The target is a TetR/AcrR family transcriptional regulator from Lactobacillales.

Target sequence: MTKNRRRGDNLETTIYNVALNILERDGYDKTTFAQIAREAKTSRSVLYRRWDTIFELVHDAITHQNMQPNWETVAIDTGSLRGDLIALGEFFQSHGSHMNDEFIHAAVTEFSLGSPTARRIMMQAYRSDLALVNGFVSHAIQRDELQHTPSERVRLLLFEILRYHGILIREPVSQDVVAIVDEIILPAFLAGGRDVK

Starting minibinder sequence: MELNEEGFKELLKRLKFAKKYFKSKNSPLYDLIKDVDEEYAREMFDAYKYVKTNPNATEMETFGAVNNFPGLLDIIKQAEKEYKEEKQ

In silico complex, binder last:
């Protein structure tokens, strides 16, 4: 007897898969409640009861879409601050480009309009960025690469540059990450800890 | 560390110790954890627990969780290591 009840008592999983297929195939502007309802074989009223906006539905679909990487291969600990920052930037740039460009644009628009969902997403990203880079800084201090903790604005600078570049440029270039780290980020980290030695 | 409520309570005790220890030493590591309150620690712990126990975790969820929470834990462990060496 097969298990096709679906976690799928789990209409949401079906809706998410449909939404992501439409997004990948047709782009964000074509990903509508009407289109999702049609392809998921459900009603628009079912969708409206669960999600206030298409942006919220698509964001939820993305956060629930299953790609189970070997997480040991995405953990970053290269042995140097420079290596850690480059590895982070390359992951951010490369994997950020998997997201639909139009969805990223929509997310920025929602944030500028004050969407509660977009604000929550950005705050979560801010906290996550800071926690991640703080680990790199801790290891750098333990290795005597840094003598002081750089300011929060310096610690977040790589993410801010990559997000700006990702929104406007939209090109996956790993050499730009190396140059950004060597020319901007690493000097700023070192200057942030440049008490007289 | 257990990925349950007892493990989270233990995390909070260890975090409190690490903050107190690093502050007393004027360690630059204090700045990395001073603003991690219980709510934020819960978010990191729950995210890590989620990706460790959920085959449906996304690549982005997994990346954040496997780098964020272990980073916090490493900072806590450093305080504990320094304290033990100081007592020797």
């Amino acid at each position: 007897m097969t298990k096709n009840r679906r976690r799928g008592d789990n209409l949401e999983t079906t809706i998410y898969n449909v939404a992501l297929n439409i997004l990948e195939r047709d782009g964000y502007d074509k990903t509508t409640f009407a289109q999702i309802a049609r392809e998921a074989k459900t009603s628009r009223s079912v969708l409206y009861r669960r999600w206030d906006t298409i942006f919220e539905l698509v964001h939820d679909a993305i956060t629930h879409q299953n790609m189970q990487p070997n997480w040991e291969t995405v953990a970053i600990d290269t042995g140097s601050l420079r290596g850690d920052l480059i590895a982070l930037g390359e992951f951010f740039q490369s994997h950020g480009s998997h997201m639909n460009d139009e969805f990223i644009h929509a997310a920025v628009t929602e944030f500028s309009l004050g969407s509660p969902t977009a604000r929550r997403i950005m705050m979560q990203a801010y906290r996550s960025d800071l926690a991640l880079v703080n680990g790199f800084v801790s290891h750098a201090i333990q290795r005597d690469e840094l003598q002081h903790t750089p300011s929060e604005r310096v610690r977040l600078l790589l993410f801010e540059i990559l997000r700006y570049h990702g929104i406007l440029i939209r090109e996956p270039v790993s050499q730009d990450v190396v140059a950004i780290v060597d020319e901007i980020i690493l000097p700023a980290f070192l200057a942030g800890g440049r008490d007289v030695k | 560390m257990e990925l349950n409520e007892e493990g989270f309570k233990e995390l909070l005790k260890r975090l409190k110790f690490a903050k107190k220890y690093f502050k007393s030493k004027n360690s630059p590591l204090y700045d990395l954890i001073k603003d991690v309150d219980e709510e934020y620690a819960r978010e990191m712990f729950d995210a890590y627990k989620y990706v460790k126990t959920n085959p449906n975790a996304t690549e982005m969820e997994t990346f954040g969780a496997v780098n964020n929470f272990p980073g916090l834990l490493d900072i806590i462990k450093q305080a504990e290591k320094e304290y033990k060496e100081e007592k020797q």

All structures and binding effects here are model predictions, and experiments might show something different.

The first design changes the binder's threonine 58 to serine, valine 66 to serine and lysine 77 to glutamate. Thr58 lies in a loop against target His64 and Gln65. On helix 4, Val66 rests on target Trp71, Val74 and Ala75, while Lys77 has no lasting contact. Modelled in complex with the target, the variant seems no different as a binder, so the start remains the running best. Ser58 only grazes target Thr63 and Met67, as Ser66 does Val74 and Ala75. The contacts do not explain why thinner packing costs so little.

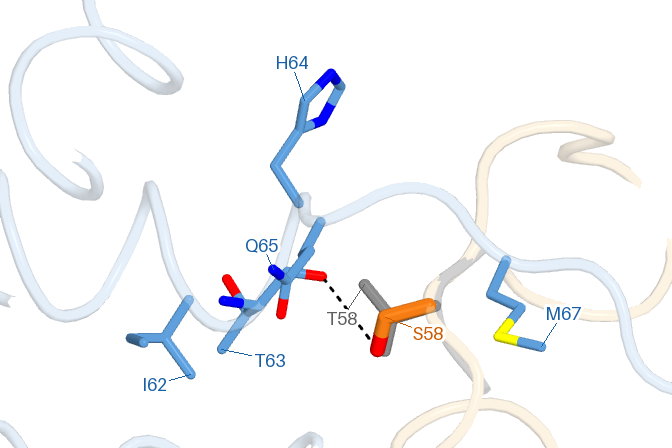
Threonine 58 to serine, with the old side chain gray, the new one orange, and target residues including Thr63, His64, Gln65 and Met67 blue. The close-ups each come from a single predicted structure, whose polar contacts are dashed; only those that persist from model to model count as bonds in the text.

The next design pairs threonine 58 to serine with glycine 64 to isoleucine, at a helix 4 position that has no steady partner. If both mutations were made, predicted binding would probably improve, and both are carried forward. Ser58 stays against target His64, and Ile64 just reaches target Ser128 and Leu132. Isoleucine may steady the helix better than glycine does, though neither mutation is tested alone.

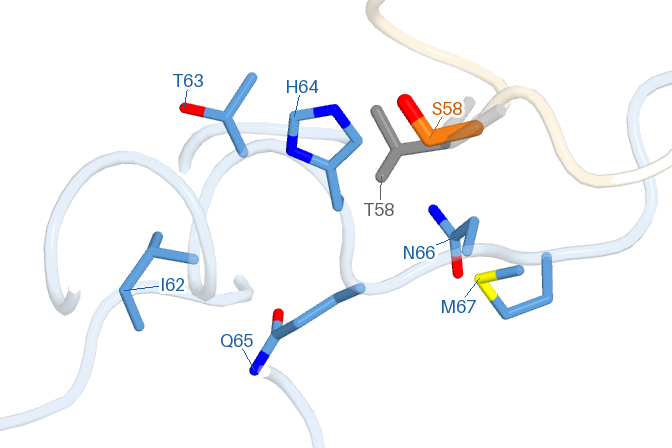
Threonine 58 to serine beside the target stretch from Ile62 to Met67.

Now helix 4 takes phenylalanine 63 to isoleucine, asparagine 67 to phenylalanine and isoleucine 75 to serine. Phe63 sits among target Val74, Ile76, Leu88, Phe91 and Leu132, Asn67 hydrogen-bonds to the target backbone at Val74 and Ile76, and Ile75 meets target Ser138. Taken as a set, the mutations appear to disfavor modelled binding and are dropped. The binder shifts, leaving Ile63 against target Trp71 and Leu132, Phe67 without the backbone bonds, and Ser75 scarcely in contact. Lost hydrophobic fit and lost hydrogen bonds could both contribute.

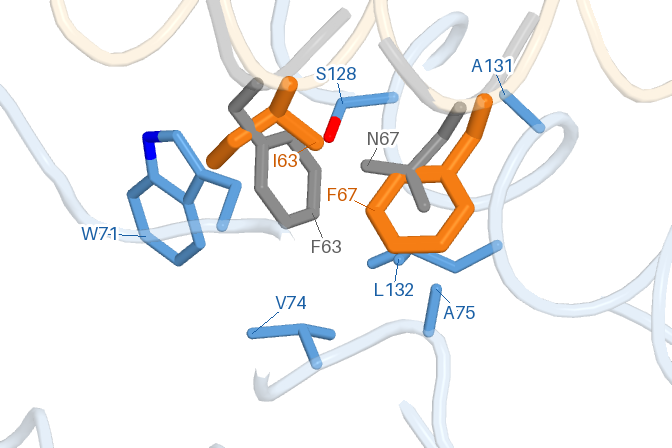
Phenylalanine 63 to isoleucine and asparagine 67 to phenylalanine near target Trp71, Val74, Ala75 and Leu132, with the old binder laid onto the new pose.

On helix 2, leucine 29 to tyrosine replaces a side chain lying against target Ser138 and Ile141. After this mutation, the binder is predicted to bind tighter, and it becomes the running best. Tyr29 keeps those contacts and extends to target Gln142, hydrogen-bonding to its backbone, while binder Gln78 also gains a bond to Gln142. The ring probably preserves leucine's packing while bringing a hydroxyl within reach of a new partner.

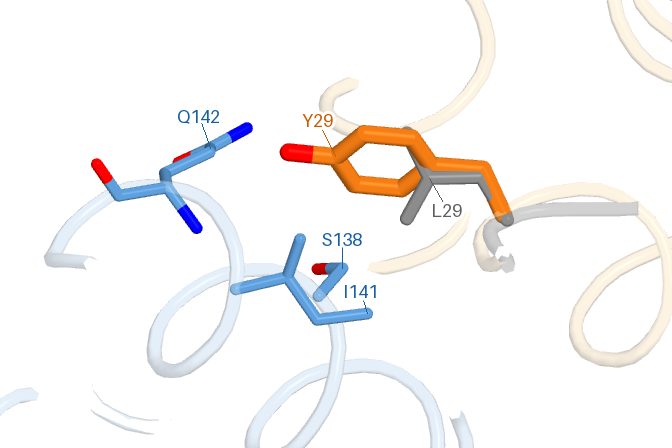
Leucine 29 to tyrosine with target Ser138, Ile141 and Gln142.

Consider glycine 71 to glutamate, where helix 4 brushes target Gly135. Relative to the running best, computed affinity is sharply lowered, so glycine stays. Glu71 presses against Gly135 and hydrogen-bonds to target His139, but binder Asp74 loses its own bond to that histidine, and binder Glu59 comes off target Phe91. The helices probably pass too closely here to accommodate a long, charged side chain.

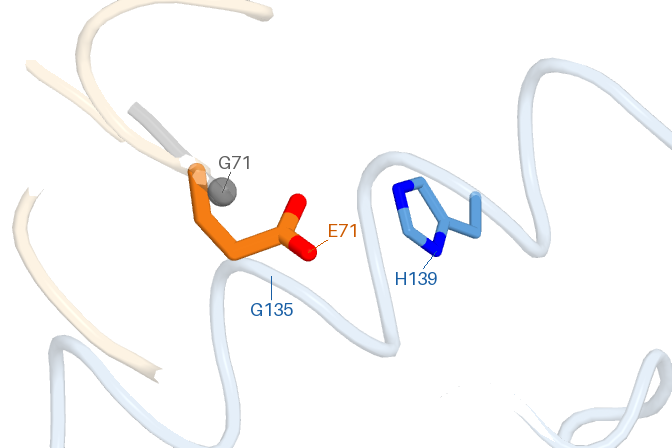
Glycine 71 to glutamate with target Gly135 and His139.

Asparagine 67 to leucine alters the binder residue that bonds to the target backbone at Val74 and Ile76 and touches Ala75 and Leu132. The resulting binder is a much weaker predicted hit than the running best and is set aside. Leu67 retains only Leu132, and binder Val66 loses target Val74. Since leucine is about the size of asparagine, the loss points to the amide, which can both donate and accept hydrogen bonds along an exposed loop backbone.

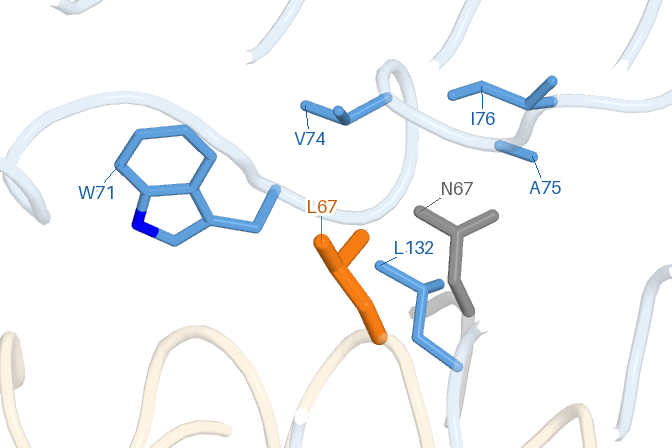
Asparagine 67 to leucine among target Trp71, Val74, Ala75, Ile76 and Leu132.

Another helix 4 design combines proline 70 to arginine with aspartate 74 to serine. Pro70 has no regular contact, and Asp74 hydrogen-bonds to target His139. The modelled variant seems to bind about as well as the running best, which stands. Arg70 reaches target Ala75 and Ser74 keeps the histidine bond, so that bond apparently needs no negative charge. Elsewhere, binder Glu43 loses its salt bridge to target Arg127, perhaps offsetting any gain.

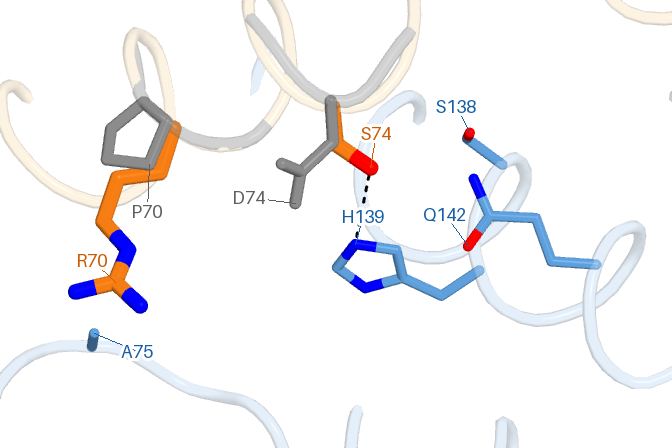
Aspartate 74 to serine and proline 70 to arginine with target Ala75, Ser138, His139 and Gln142.

Next come leucine 32 to isoleucine, glutamate 59 to aspartate and isoleucine 64 to serine. Leu32, on helix 2, nestles among target Asn134, Val137, Ser138, Thr149 and Arg155, its backbone bonded to Asn134. Glu59, on helix 4, bonds to target His95 and touches Met67, Pro69 and Phe91, while Ile64 skims target Ser128 and Leu132. If these mutations were made, binding would be expected to suffer badly, and none is kept. Ile32 loses Thr149, Arg155 and the backbone bond, and Asp59 loses Phe91 and the His95 bond, although Ser64 gains a bond to Ser128. Altered branching at 32 and shorter reach at 59 are plausible causes, but their effects cannot be separated.

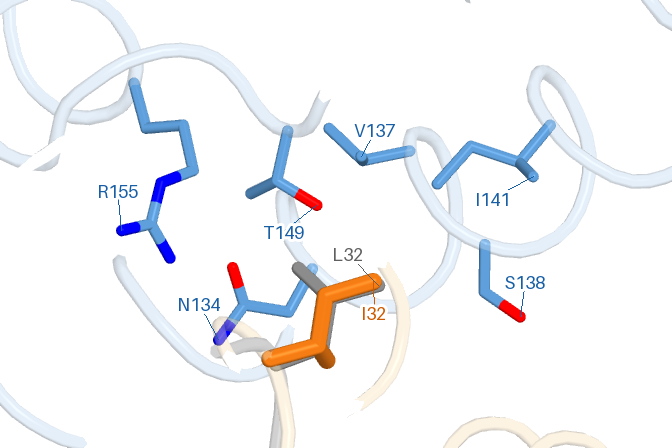
Leucine 32 to isoleucine among target Asn134, Val137, Ser138, Thr149 and Arg155.

The following design makes threonine 62 to valine, isoleucine 64 to valine and asparagine 68 to alanine, all on helix 4. Thr62 lies against target Pro69 and Trp71, Ile64 makes only glancing contact, and Asn68 bonds to target Ser128 and the Leu132 backbone. Taken together, the mutations appear neutral for predicted binding and are not adopted. Val62 adds target Val74, Val64 behaves much like isoleucine, and Ala68 touches only target Ala131. Either the Asn68 bonds matter little or the other changes compensate.

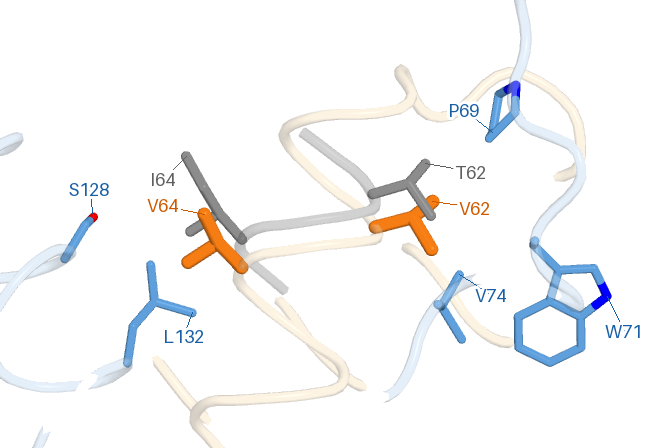
Threonine 62 to valine and isoleucine 64 to valine with target Pro69, Trp71, Val74, Ser128 and Leu132.

Isoleucine 64 to leucine is then paired with aspartate 74 to leucine, replacing a marginal contact and the partner of target His139. After these mutations, the modelled binder likely binds more loosely, so the running best holds. Leu64 remains marginal, while Leu74 leans on target His139 and Gln142 without a hydrogen bond. Losing the polar group at 74 is the likelier cause, though it is not isolated.

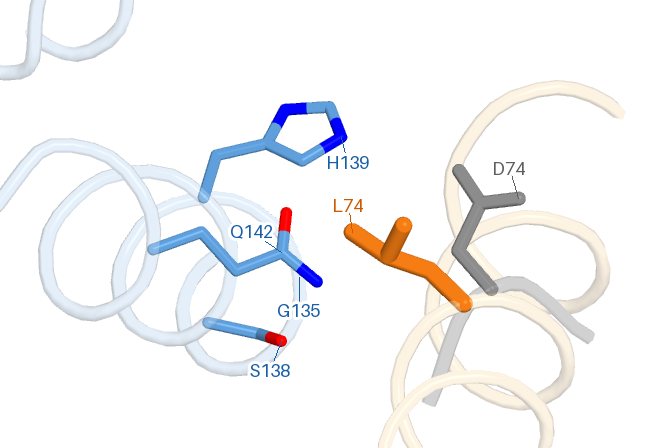
Aspartate 74 to leucine with target Gly135, Ser138, His139 and Gln142.

Consider phenylalanine 63 to valine, in the hydrophobic pocket formed by target Val74, Ile76, Leu88, Phe91 and Leu132. Predicted affinity falls relative to the running best, and phenylalanine is retained. Val63 reaches only Phe91, and binder Glu59 loses its hold on target His95 and Met67. Valine is nonpolar but apparently too short to fill the space the ring occupies.

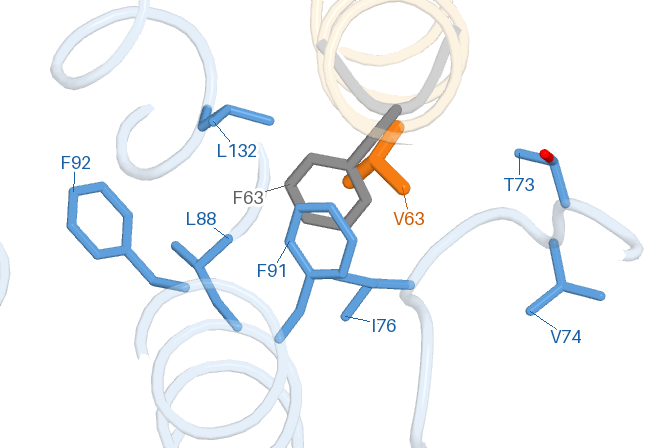
Phenylalanine 63 to valine among target Val74, Ile76, Leu88, Phe91, Phe92 and Leu132.

Lysine 52 to threonine now joins proline 70 to arginine and aspartate 74 to serine. Lys52, on helix 3, lies against target Trp71, Pro70 has no steady partner, and Asp74 bonds to target His139. This binder is a stronger predicted hit than the running best, and all three mutations are carried forward. Thr52 still touches Trp71 and adds a backbone hydrogen bond to it, Arg70 meets target Ala75, and Ser74 bonds to target His139 and Gln142. Binder Ala57 and Glu59 also pair backbone to backbone with target Gln68 and Asn66, respectively. Because the other two mutations were neutral together, Thr52 seems to make the difference in this combination, perhaps by letting the target loop settle closer.

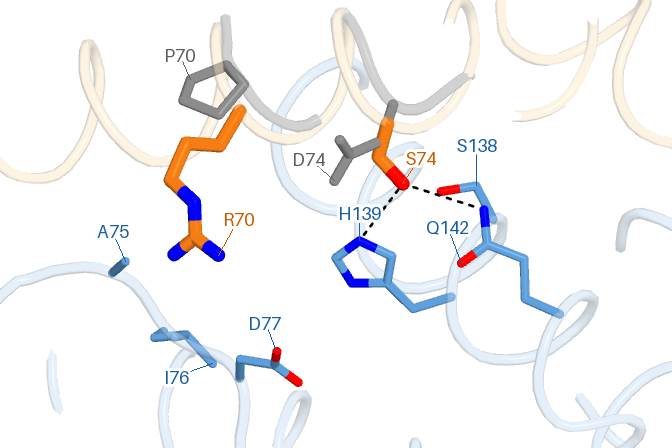
Aspartate 74 to serine and proline 70 to arginine near target Ala75, Ile76, Asp77, His139 and Gln142.

The next design makes tyrosine 48 to tryptophan and asparagine 67 to histidine. Tyr48, on helix 3, grazes target Trp71, and Asn67 holds the target backbone at Val74 and Ile76. If this pair were introduced, computed binding would probably be severely compromised, so it is left out. Trp48 finds no lasting contact. His67 keeps the Ile76 bond and extends to target Leu132 and Phe136, but loses the Val74 bond, while binder Val66 and Arg70 come off target Ala75. The bulkier ring may disturb the fit along this loop, though Trp48 could share the blame.

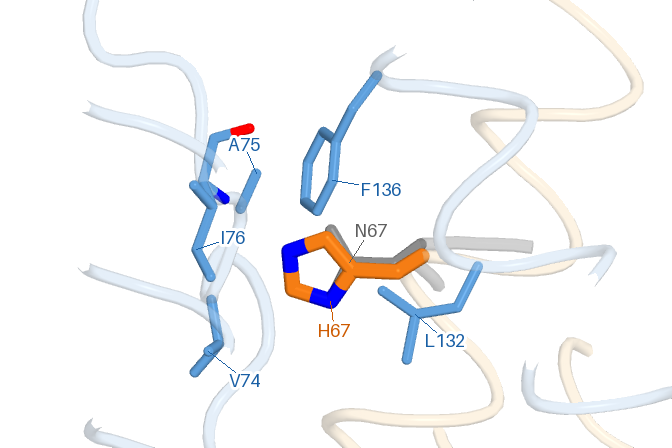
Asparagine 67 to histidine with target Val74, Ala75, Ile76, Leu132 and Phe136.

Threonine 62 to tyrosine and phenylalanine 63 to glycine alter adjacent binder residues. Thr62 now touches target Gln68, Trp71 and Val74, and Phe63 touches target Ile76, Leu88, Phe91 and Phe92. Taken as a pair, the mutations appear to strongly disfavor predicted binding and are discarded. Gly63 hardly reaches the pocket, Tyr62 loses Gln68, and so do binder Ala57 and Glu59. An emptied pocket, a more flexible helix and a crowded target loop may all play a part.

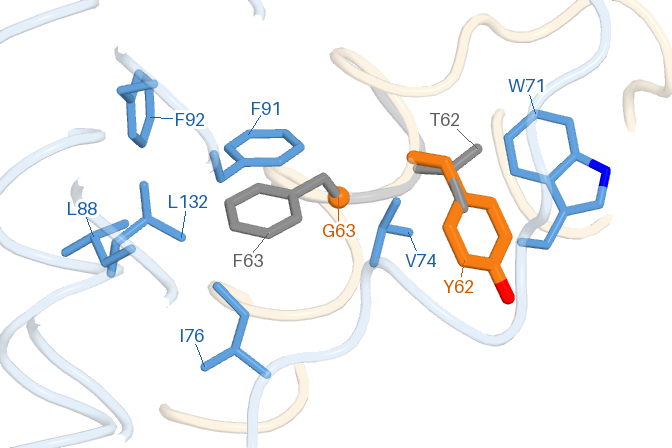
Phenylalanine 63 to glycine and threonine 62 to tyrosine with target Trp71, Val74, Ile76, Leu88, Phe91 and Phe92.

Another design combines threonine 62 to leucine, asparagine 67 to lysine and arginine 70 to leucine. The old residues all face the target loop, Thr62 around Trp71, Asn67 at the Val74 and Ile76 backbone, and Arg70 at Ala75. After these mutations, the binder is expected to bind far more loosely, and the running best is unchanged. It cannot be placed reliably on the target, so there are no new contacts to interpret, although the result fits the other replacements of Asn67.

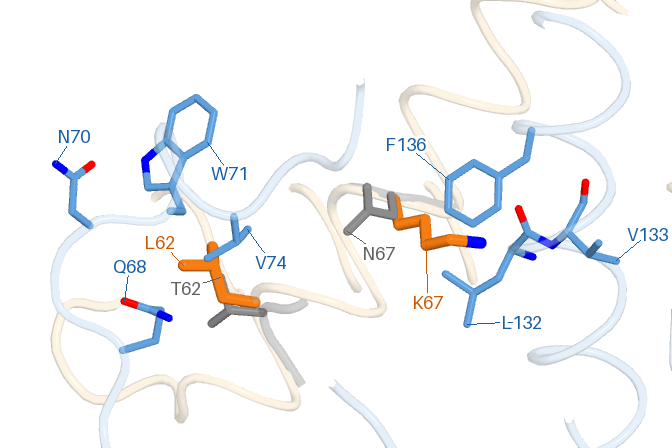
Asparagine 67 to lysine and threonine 62 to leucine, laid onto the earlier design's pose, near target Gln68, Trp71, Val74, Leu132 and Phe136.

Consider tyrosine 29 to leucine together with threonine 62 to tyrosine. Tyr29 spans target Ser138, Ile141 and Gln142, and Thr62 sits against target Gln68, Trp71 and Val74. Relative to the running best, modelled affinity is greatly lowered, and neither mutation is kept. Leu29 gives up Gln142, Tyr62 touches only target Pro69, and binder Thr52 and Ala57 lose contacts with that loop. Undoing the earlier gain at 29 probably explains part of the drop, and bulk at 62 may add to it.

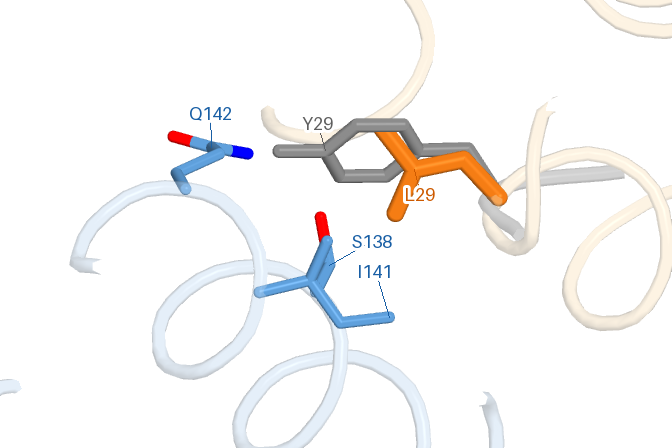
Tyrosine 29 to leucine with target Ser138, Ile141 and Gln142.

The best design overall carries leucine 29 to tyrosine, lysine 52 to threonine, threonine 58 to serine, glycine 64 to isoleucine, proline 70 to arginine and aspartate 74 to serine. It is predicted to bind far better than the start, with a confidently modelled interface.

Final sequence: MELNEEGFKELLKRLKFAKKYFKSKNSPYYDLIKDVDEEYAREMFDAYKYVTTNPNASEMETFIAVNNFRGLLSIIKQAEKEYKEEKQ

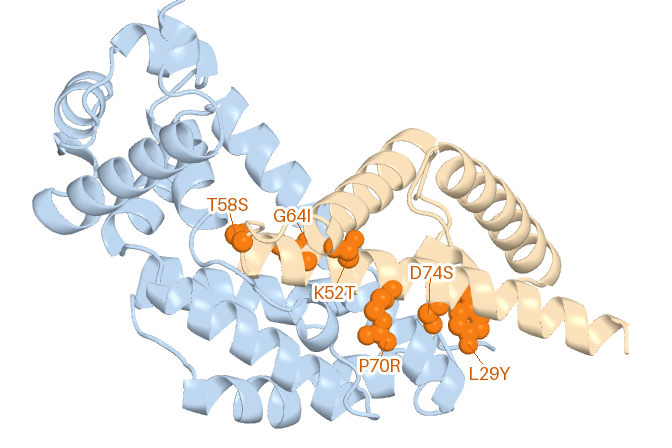
The whole final complex, with the target pale blue, the binder pale orange, and side chains that differ from the start as orange spheres.

Against this target, the predictions favor a binder whose helix 4 carries most of the interface. It should offer a large aromatic side chain at 63 for the pocket around target Leu88 and Phe91, asparagine at 67 for the target backbone at Val74 and Ile76, and glycine at 71 opposite target Gly135. On helix 2, tyrosine at 29 is preferred to leucine, probably for its reach to target Gln142. Evidence from combined mutations also supports leucine at 32, threonine at 52 beside target Trp71, glutamate at 59 for target His95, a compact threonine or valine at 62, isoleucine or valine at 64, and a small hydrogen-bonding residue at 74 for target His139.

The predictions argue against shrinking binder Phe63, replacing Asn67, putting a bulky residue at 62 or a long charged one at 71, and making 74 nonpolar. They do not reward a new hydrogen bond that comes at the expense of the surrounding fit.